Q: The target is an EVE domain-containing protein, with this sequence: MSYWLVKSEPSVWSWDQQVAKGSKGEAWTGVRNYTARQNLVAMKKGELAFYYHSNEGKEIVGIAEIIKEAYPDPTDKTGKFVCVDIKAHKPFKTPVTLAAIKVDPKLAEMALVKQSRLSVQPVTPEEWKHICKLGGV

The starting minibinder is: PPPEEPPISPEKEPAMMATMKIREKETMAEARKAIEAGTGMTLDDVEIMVGMMIDQVLNEYADEQ

Computed backbone of the complex, before any changes:
């Protein structure tokens, strides 16, 4: 089982909007980075992902669940990129900020810290456990 | 929906392009070796390898956000 993190700008698609979709979830479209594409391809139904608010938020606010494995992204005319479907699984009790992550030696090697252009990324089991503790989940 | 990607400063572009040239050469050599070894690597696989290399180099030179 692998753990993930996905980024969304809250002014475009927020955690609250994701929660409002309920068990139906939402297609995670628009990914055009090849590394992020391969991470989506590797995702399995039932796996969990941190939901990170980029730009205005810069914080992890909850956990999403993968509910449909990778399929062609309908917003991509080339046929080369994919999406998954996700649903909101569990909110954090305390959002975990990028600033807090950057100064934490246990999280220094996270792609969230080291790869600013990567919107879909793996999270190690150790990183996952530590961030969940920080978020009160 | 992914966030807007951080830009590349114009002053970094020459160094980025030099790095990309080196990495492209390495990536193509790796792809050729895999094809010659009979791994079944396809042109689509090579495109993915190159795309990932490009994304990694862009990420190394991107402005922090």
């Amino acid at each position: 089982m692998s753990y993930w993190l996905v980024k969304s700008e809250p002014s475009v698609w927020s955690w609250d909007q994701q929660v409002a979709k309920g068990s139906k979830g939402e297609a995670w479209t628009g990914v055009r980075n090849y590394t992020a594409r391969q991470n989506l391809v590797a995702m399995k139904k039932g796996e969990l992902a941190f939901y990170y608010h980029s730009n205005e938020g810069k914080e992890i606010v909850g956990i999403a669940e993968i509910i449909k494995e990778a399929y062609p992204d309908p917003t991509d005319k080339t046929g080369k990129f994919v999406c998954v479907d996700i649903k909101a699984h569990k909110p954090f009790k305390t959002p975990v900020t990028l600033a807090a992550i950057k100064v934490d030696p246990k999280l220094a090697e996270m792609a969230l810290v080291k790869q600013s252009r990567l919107s879909v990324q793996p999270v190690t089991p150790e990183e996952w456990k530590h961030i969940c503790k920080l978020g009160g989940v | 929906p992914p966030p807007e990607e951080p830009p590349i400063s114009p002053e970094k572009e020459p160094a980025m392009m030099a790095t990309m040239k080196i990495r492209e050469k390495e990536t193509m050599a790796e792809a050729r070796k895999a094809i010659e070894a009979g791994t079944g690597m396809t042109l689509d696989d090579v495109e993915i390898m190159v795309g990932m290399m490009i994304d990694q180099v862009l990420n190394e030179y991107a402005d922090e956000q």

All structures and binding effects here are computational predictions, with no experimental measurements behind them.

The first step changes binder Ala62 to Gly and Gln65 to Thr. Ala62 rests against target Arg117, while Gln65, the C-terminal residue, only grazes target Asn55, Lys58 and Leu98. What happens?

A: Predicted binding is essentially unchanged, so the starting design remains the baseline. Thr65 hydrogen-bonds to target Lys7 and the backbone of Asn55 and Ser116, but binder Pro6, Leu58 and position 62 lose packing against target Arg117. Gains and losses may cancel.

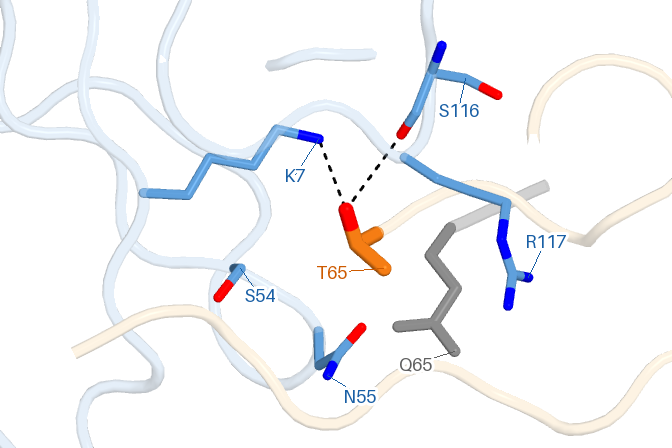
Gln65 to Thr near target Lys7, Asn55 and Ser116, with the old binder overlaid on the new pose, the old side chain gray, the new one orange and target residues blue. Each close-up shows one of several predicted models, with close polar atoms joined by dashes; the text counts only contacts that most of the models share.

Q: What about changing that loosely held Gln65 to Glu?

A: This is predicted to improve binding and becomes the baseline. Glu65 forms a salt bridge with target Lys7, hydrogen-bonds to Tyr52 and the Asn55 backbone, and lies against Leu98, while its own backbone bonds to Lys102. Glutamate has glutamine's reach but adds a negative charge, which probably suits this lysine-rich site.

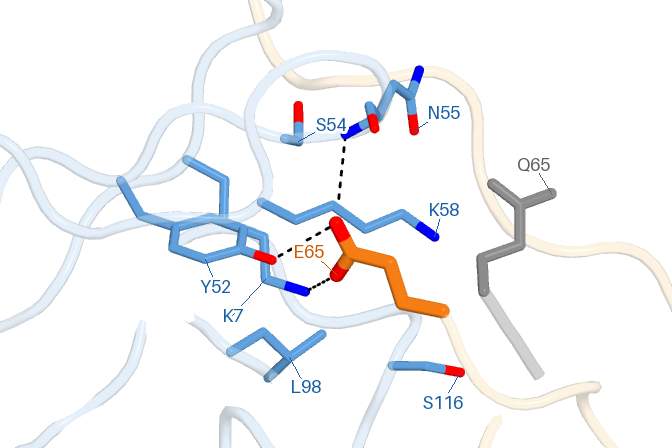
Gln65 to Glu among target Lys7, Tyr52, Asn55 and Leu98.

Q: Next come Ile48 to Ala and Glu65 to Trp. Ile48, in the binder's second helix, contacts target Tyr34 and Gln38, and Glu65 pairs with target Lys7.

A: The modelled interaction gets much weaker. Ala48 hardly reaches target Tyr34, and binder Met52 loses that ring too. Trp65 lies against target Ser54, Asn55 and Ser116 but cannot form the salt bridge. Either loss could be responsible.

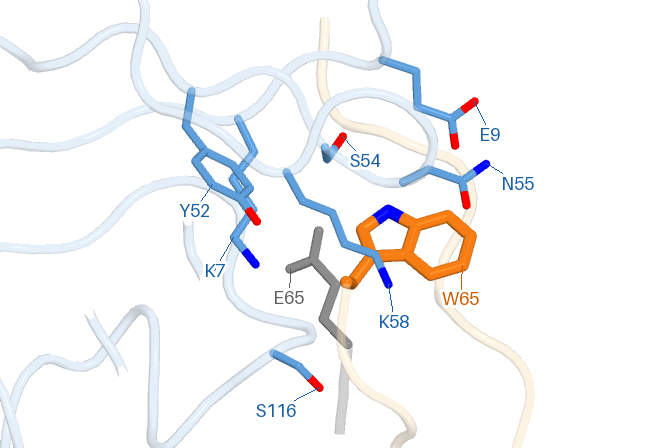
Glu65 to Trp beside target Lys7, Ser54, Asn55 and Ser116.

Q: Now take Glu4 to Tyr, Pro6 to Ala, Glu47 to Arg and Glu64 to Gln. Glu4's backbone bonds to target Glu9, and Pro6 sits against target Ser116 and Arg117. Glu47 and Glu64 form salt bridges with target Lys80 and Lys102, respectively.

A: The variant is expected to be a weaker binder. Tyr4 finds packing on target Glu9 and Asn55, but Ala6 keeps only a backbone bond to Arg117. Both salt bridges disappear, and Arg47 puts a positive charge beside target Lys80. The poorer charge match is a plausible cause.

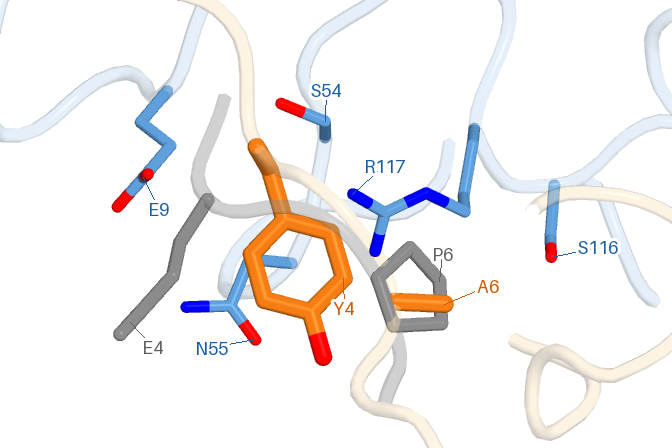
Glu4 to Tyr and Pro6 to Ala near target Glu9, Asn55, Ser116 and Arg117.

Q: How about Ile48 to Leu, Gly51 to Lys, Asp55 to Pro and Glu65 to Lys? The first three sit on the helix facing target Tyr34, with Asp55 bonding to the backbone of Tyr34 and Thr35. Glu65 holds target Lys7.

A: This is predicted to impair binding severely, and no reliable bound arrangement emerges. Proline may distort the helix, and Lys65 would face other lysines, but the effects cannot be separated.

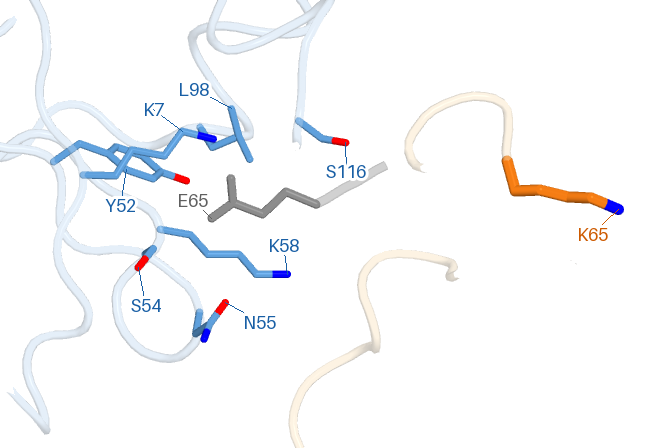
Glu65 to Lys, overlaid on the earlier pose, near target Lys7, Tyr52 and Lys58.

Q: The next substitutions are Asn59 to Phe and Glu64 to Asp. Asn59 hydrogen-bonds to the backbone of target Ser116 and Arg117, and Glu64 pairs with target Lys102.

A: A far weaker binder is expected, with its placement uncertain. Phenylalanine is bulky and cannot make the amide's hydrogen bonds, which makes it the likelier suspect, though the shorter Asp64 could contribute.

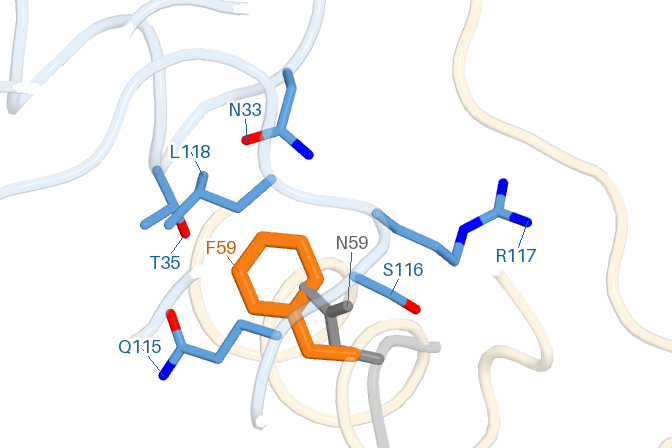
Asn59 to Phe beside target Gln115, Ser116 and Arg117.

Q: And Pro2 to Leu with Glu5 to Gln? In the binder's N-terminal loop, Pro2 touches target Gly30 and Val31, and Glu5 forms a salt bridge with target Arg117.

A: The modelled interaction weakens sharply. Both new residues keep the packing, but the salt bridge goes, and binder Pro3 shifts from target Glu9 and Ser54 toward Ser119. Removing a proline may loosen the loop.

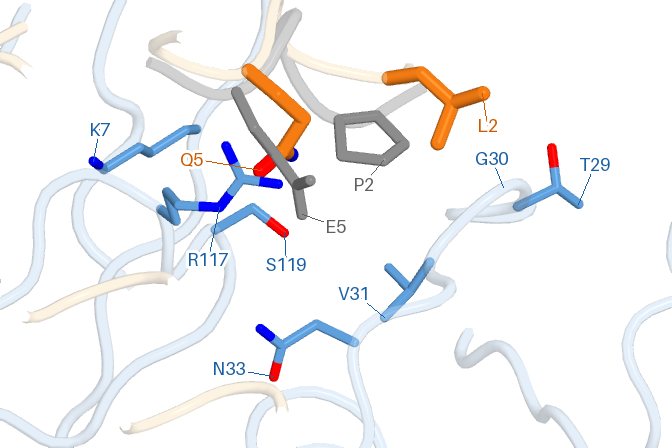
Pro2 to Leu and Glu5 to Gln with target Gly30, Val31 and Arg117.

Q: What of Glu5 to Pro, again beside target Arg117, with Asp63 to Glu? Asp63 bonds through its backbone to target Ser116.

A: The pair is predicted to improve binding and joins the baseline. Pro5 rests against target Arg117, and Glu63 keeps the backbone bond. The salt bridge at position 5 is therefore dispensable here. Proline may stiffen the loop in a useful shape, though neither substitution is tested alone.

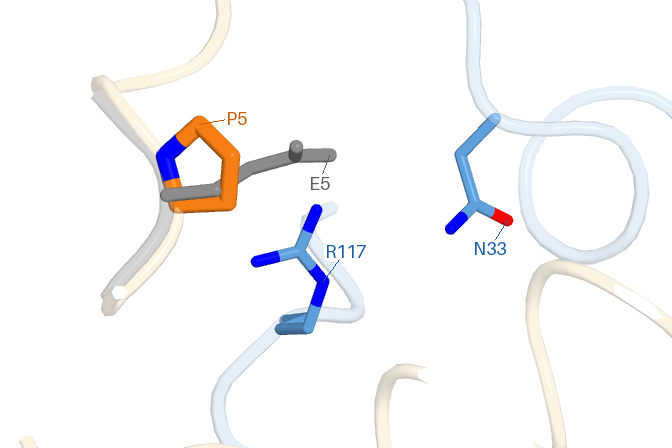
Glu5 to Pro near target Asn33 and Arg117.

Q: Then come Glu11 to Ser in the first helix and Leu43 to Phe in the second. Neither old residue consistently touches the target.

A: Predicted binding becomes much weaker, and the complex cannot be placed with confidence. Interface contacts do not explain this, although the binder's own fold might be disturbed.

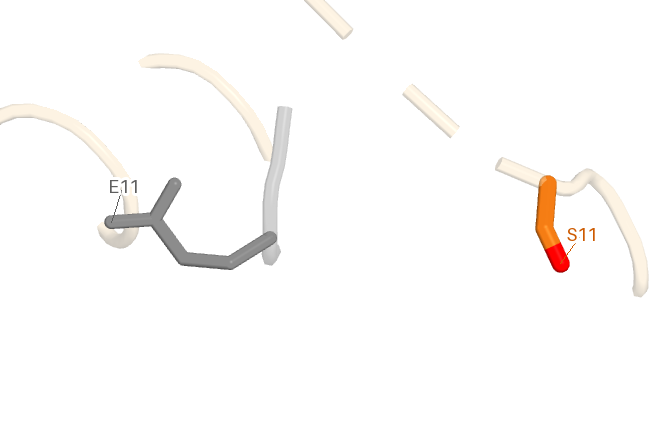
Glu11 to Ser, overlaid on the earlier pose, with no target residue close enough to draw.

Q: Consider Asp55 to Asn and Leu58 to Tyr. Asp55 touches target Asn33 and bonds to the Tyr34 backbone, while Leu58 leans on target Arg117.

A: These are predicted to impair binding greatly, leaving the binding mode unclear. A neutral amide may accept the backbone hydrogen bond less well than a carboxylate, or tyrosine may crowd target Arg117.

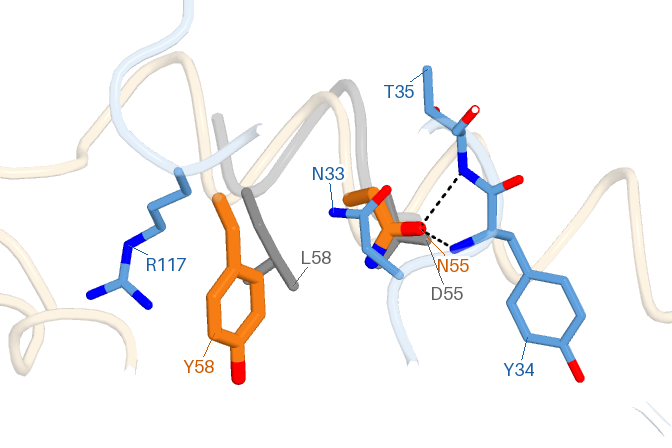
Asp55 to Asn and Leu58 to Tyr near target Asn33, Tyr34 and Arg117.

Q: What about Pro2 to Asn and Glu4 to Lys? Pro2 lies against target Gly30 and Val31, and Glu4 has no stable target contact in this baseline.

A: This is expected to be a much weaker binder. With no trustworthy pose, there are no new contacts to explain why.

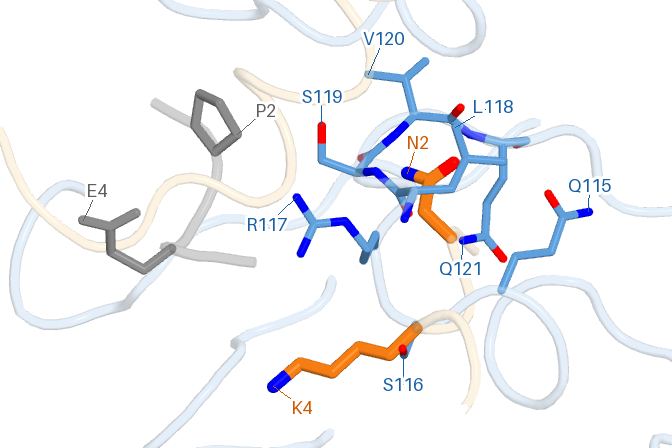
Pro2 to Asn and Glu4 to Lys, overlaid on the earlier pose, with target residues Gln115 to Gln121.

Q: And Glu4 to Lys alone, at that same unengaged position?

A: The modelled interaction again gets far weaker, without a dependable pose. The lysine is enough to cause this in the present baseline, though no lost contact accounts for it.

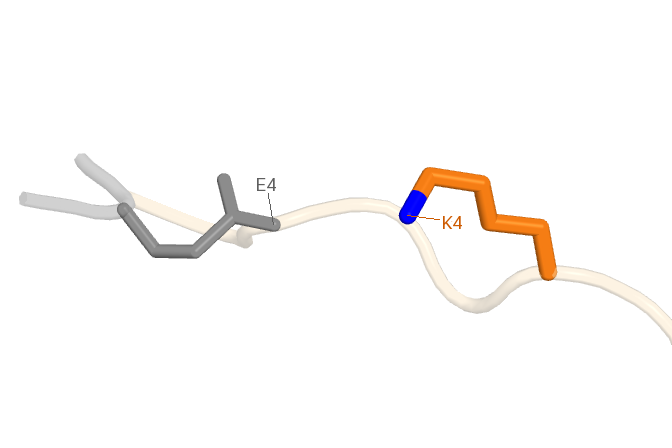
Glu4 to Lys, overlaid on the earlier pose, with no target residue near enough to show.

Q: The next step combines Glu47 to Gln, Leu58 to Ala, Glu63 to Arg and Glu65 to Ile. The old residues contact target Lys80, Arg117, Ser116 and Lys7, respectively.

A: Binding is predicted to suffer heavily, and the docking is uncertain. Replacing three acids and adding an arginine probably suits this positively charged surface poorly, but no single substitution can be blamed.

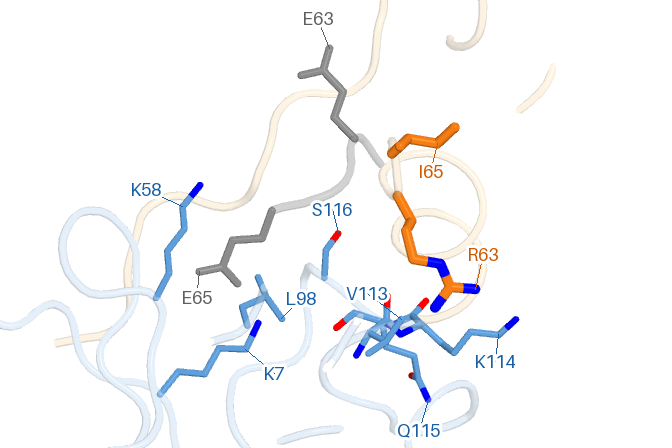
Glu65 to Ile and Glu63 to Arg, overlaid on the earlier pose, near target Lys7, Lys58 and Ser116.

Q: What does Glu65 to Thr do alone, where the glutamate engages target Lys7, Tyr52 and Asn55?

A: It is predicted to impair binding markedly. Thr65 makes only a backbone hydrogen bond to target Lys58. Short and neutral, it seems an adequate stand-in for the original glutamine but a poor one for glutamate.

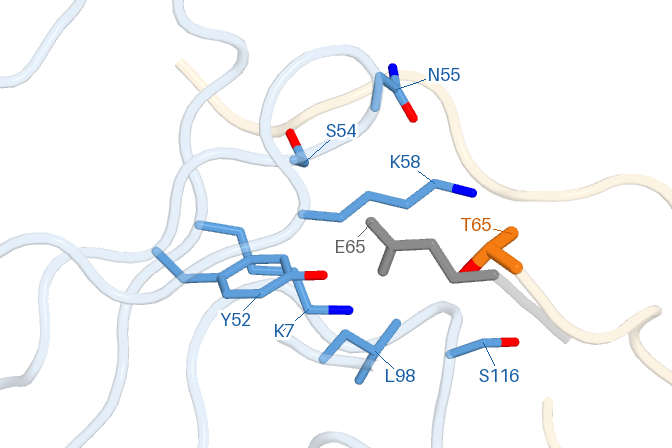
Glu65 to Thr among target Lys7, Tyr52, Asn55 and Lys58.

Q: And Asp55 to Leu, where the aspartate meets target Asn33 and the Tyr34 backbone?

A: A much weaker binder is expected, with no well-defined pose. Leucine cannot accept a side-chain hydrogen bond. Backbone amides at the start of a helix, as at target Tyr34, often favor an acidic partner, which would fit the results with Asn and Pro too.

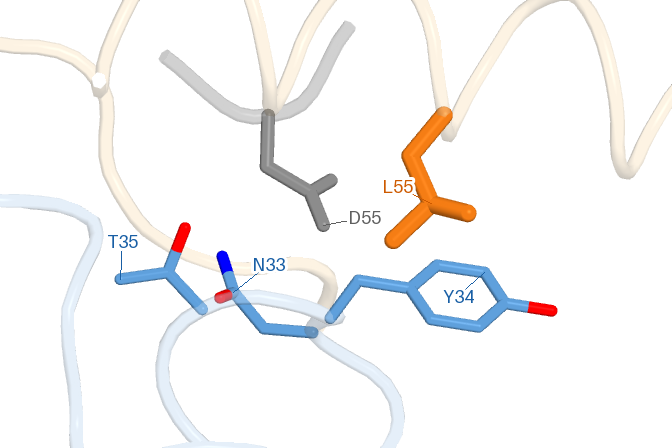
Asp55 to Leu, overlaid on the earlier pose, beside target Asn33, Tyr34 and Thr35.

Q: Now take Pro2 to Lys, Pro5 to Glu, Ile8 to Trp and Glu65 to Ser. Pro2 touches target Gly30 and Val31, Pro5 contacts target Arg117, Ile8 brushes that arginine, and Glu65 pairs with target Lys7.

A: The modelled interaction gets far weaker, and the binder's position is unresolved. Losing Glu65 may suffice, given the threonine result, although the N-terminal substitutions could add to it.

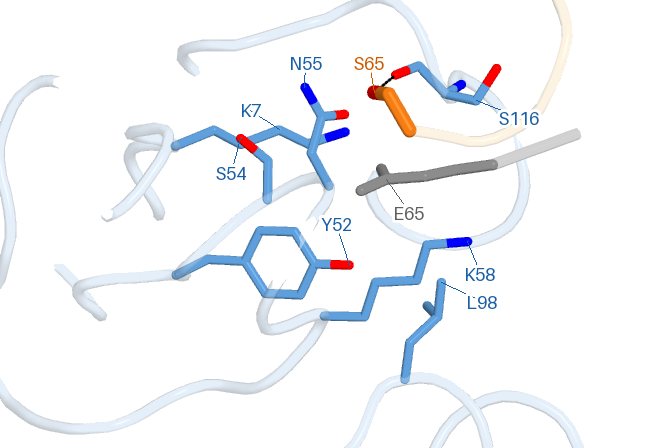
Glu65 to Ser near target Lys7, Tyr52 and Asn55.

Q: What about Pro2 to Asn and Glu4 to Lys, together with Met20 to Phe and Thr27 to Val in the first helix? Only Pro2 has steady target contacts, with Gly30 and Val31.

A: This set is predicted to improve binding and becomes the baseline. Asn2 hydrogen-bonds to the backbone of target Gly30, and Lys4's backbone bonds to target Glu9 and Asn55. Phe20 and Val27 stay off the interface, yet they are all that separates this design from the earlier Asn2 and Lys4 variant. One or both may stabilize the binder's fold.

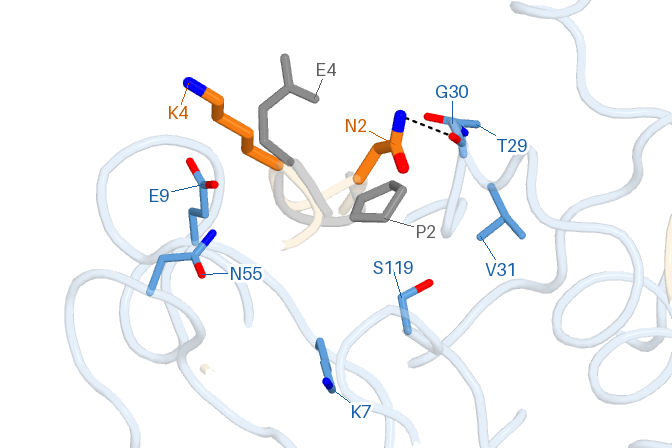
Pro2 to Asn and Glu4 to Lys with target Glu9, Gly30 and Asn55.

Q: And Glu13 to Tyr with Glu24 to Phe? Both are first-helix positions without lasting target contacts.

A: The result is expected to be a stronger binder, and both substitutions are carried forward. Neither ring engages the target, so interface contacts give no explanation. Better packing within the binder is one possibility.

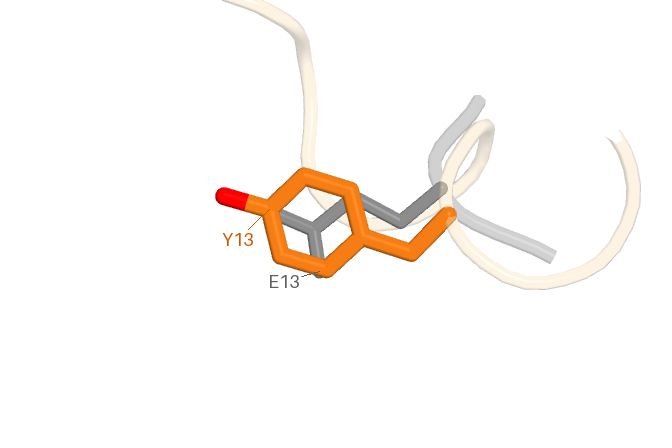
Glu13 to Tyr, with no target residue within drawing range.

Q: What happens with Glu64 to Asp and Glu65 to Gln? They form salt bridges with target Lys102 and Lys7, respectively.

A: The modelled interaction gets weaker, so the baseline stands. Asp64 keeps its salt bridge, whereas Gln65 loses target Lys7 and Tyr52, making only a backbone bond to Lys102 and touching Ser116. The missing charge at position 65 is the likelier cause.

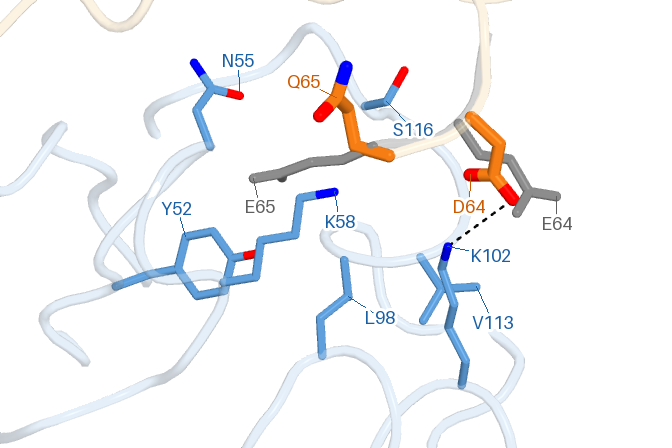
Glu65 to Gln and Glu64 to Asp near target Tyr52, Lys102 and Ser116.

Q: Which design is best overall?

A: The one obtained by adding Tyr13 and Phe24: PNPKPPPISPEKYPAMMATFKIRFKEVMAEARKAIEAGTGMTLDDVEIMVGMMIDQVLNEYAEEE

It also carries Asn2, Lys4, Pro5, Phe20, Val27, Glu63 and Glu65. It is expected to be a much stronger binder than the starting design, and its interface is predicted with confidence.

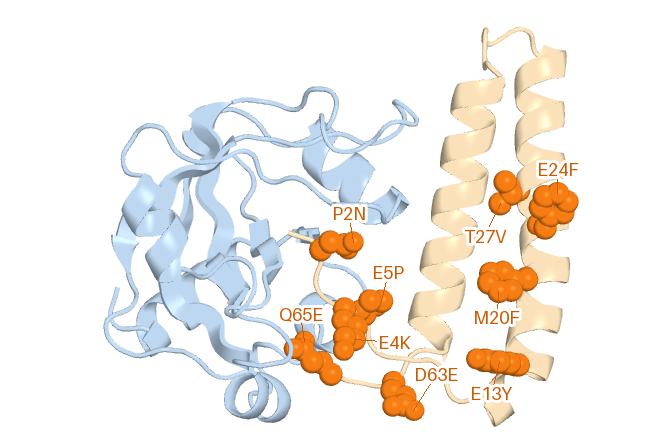
The final complex, with the target pale blue, the binder pale orange and side chains that differ from the start as orange spheres.

Q: What does this target want from a binder?

A: The predictions favor acidic side chains facing its lysines. The clearest case is binder Glu65, reaching target Lys7 and Tyr52. Binder Glu64 pairs with target Lys102, and binder Asp44 and Glu47 with target Lys80.

Along the second helix, they favor Asp55 as a hydrogen-bond acceptor for the target's Tyr34 backbone. The best design also keeps hydrophobic Ile48 and Met52 against that tyrosine, and the small amide of Asn59 at the backbone of target Ser116 and Arg117. Binder Pro5, Pro6 and Leu58 pack around that arginine. These roles are less certain, since none is tested alone.

The predictions argue against neutral or positive residues at position 65, replacing Asp55 and, more tentatively, bulky rings at 58 or 59. Away from the interface, they favor the hydrophobic additions to the first helix, and Lys4 fares well only alongside Asn2, Phe20 and Val27.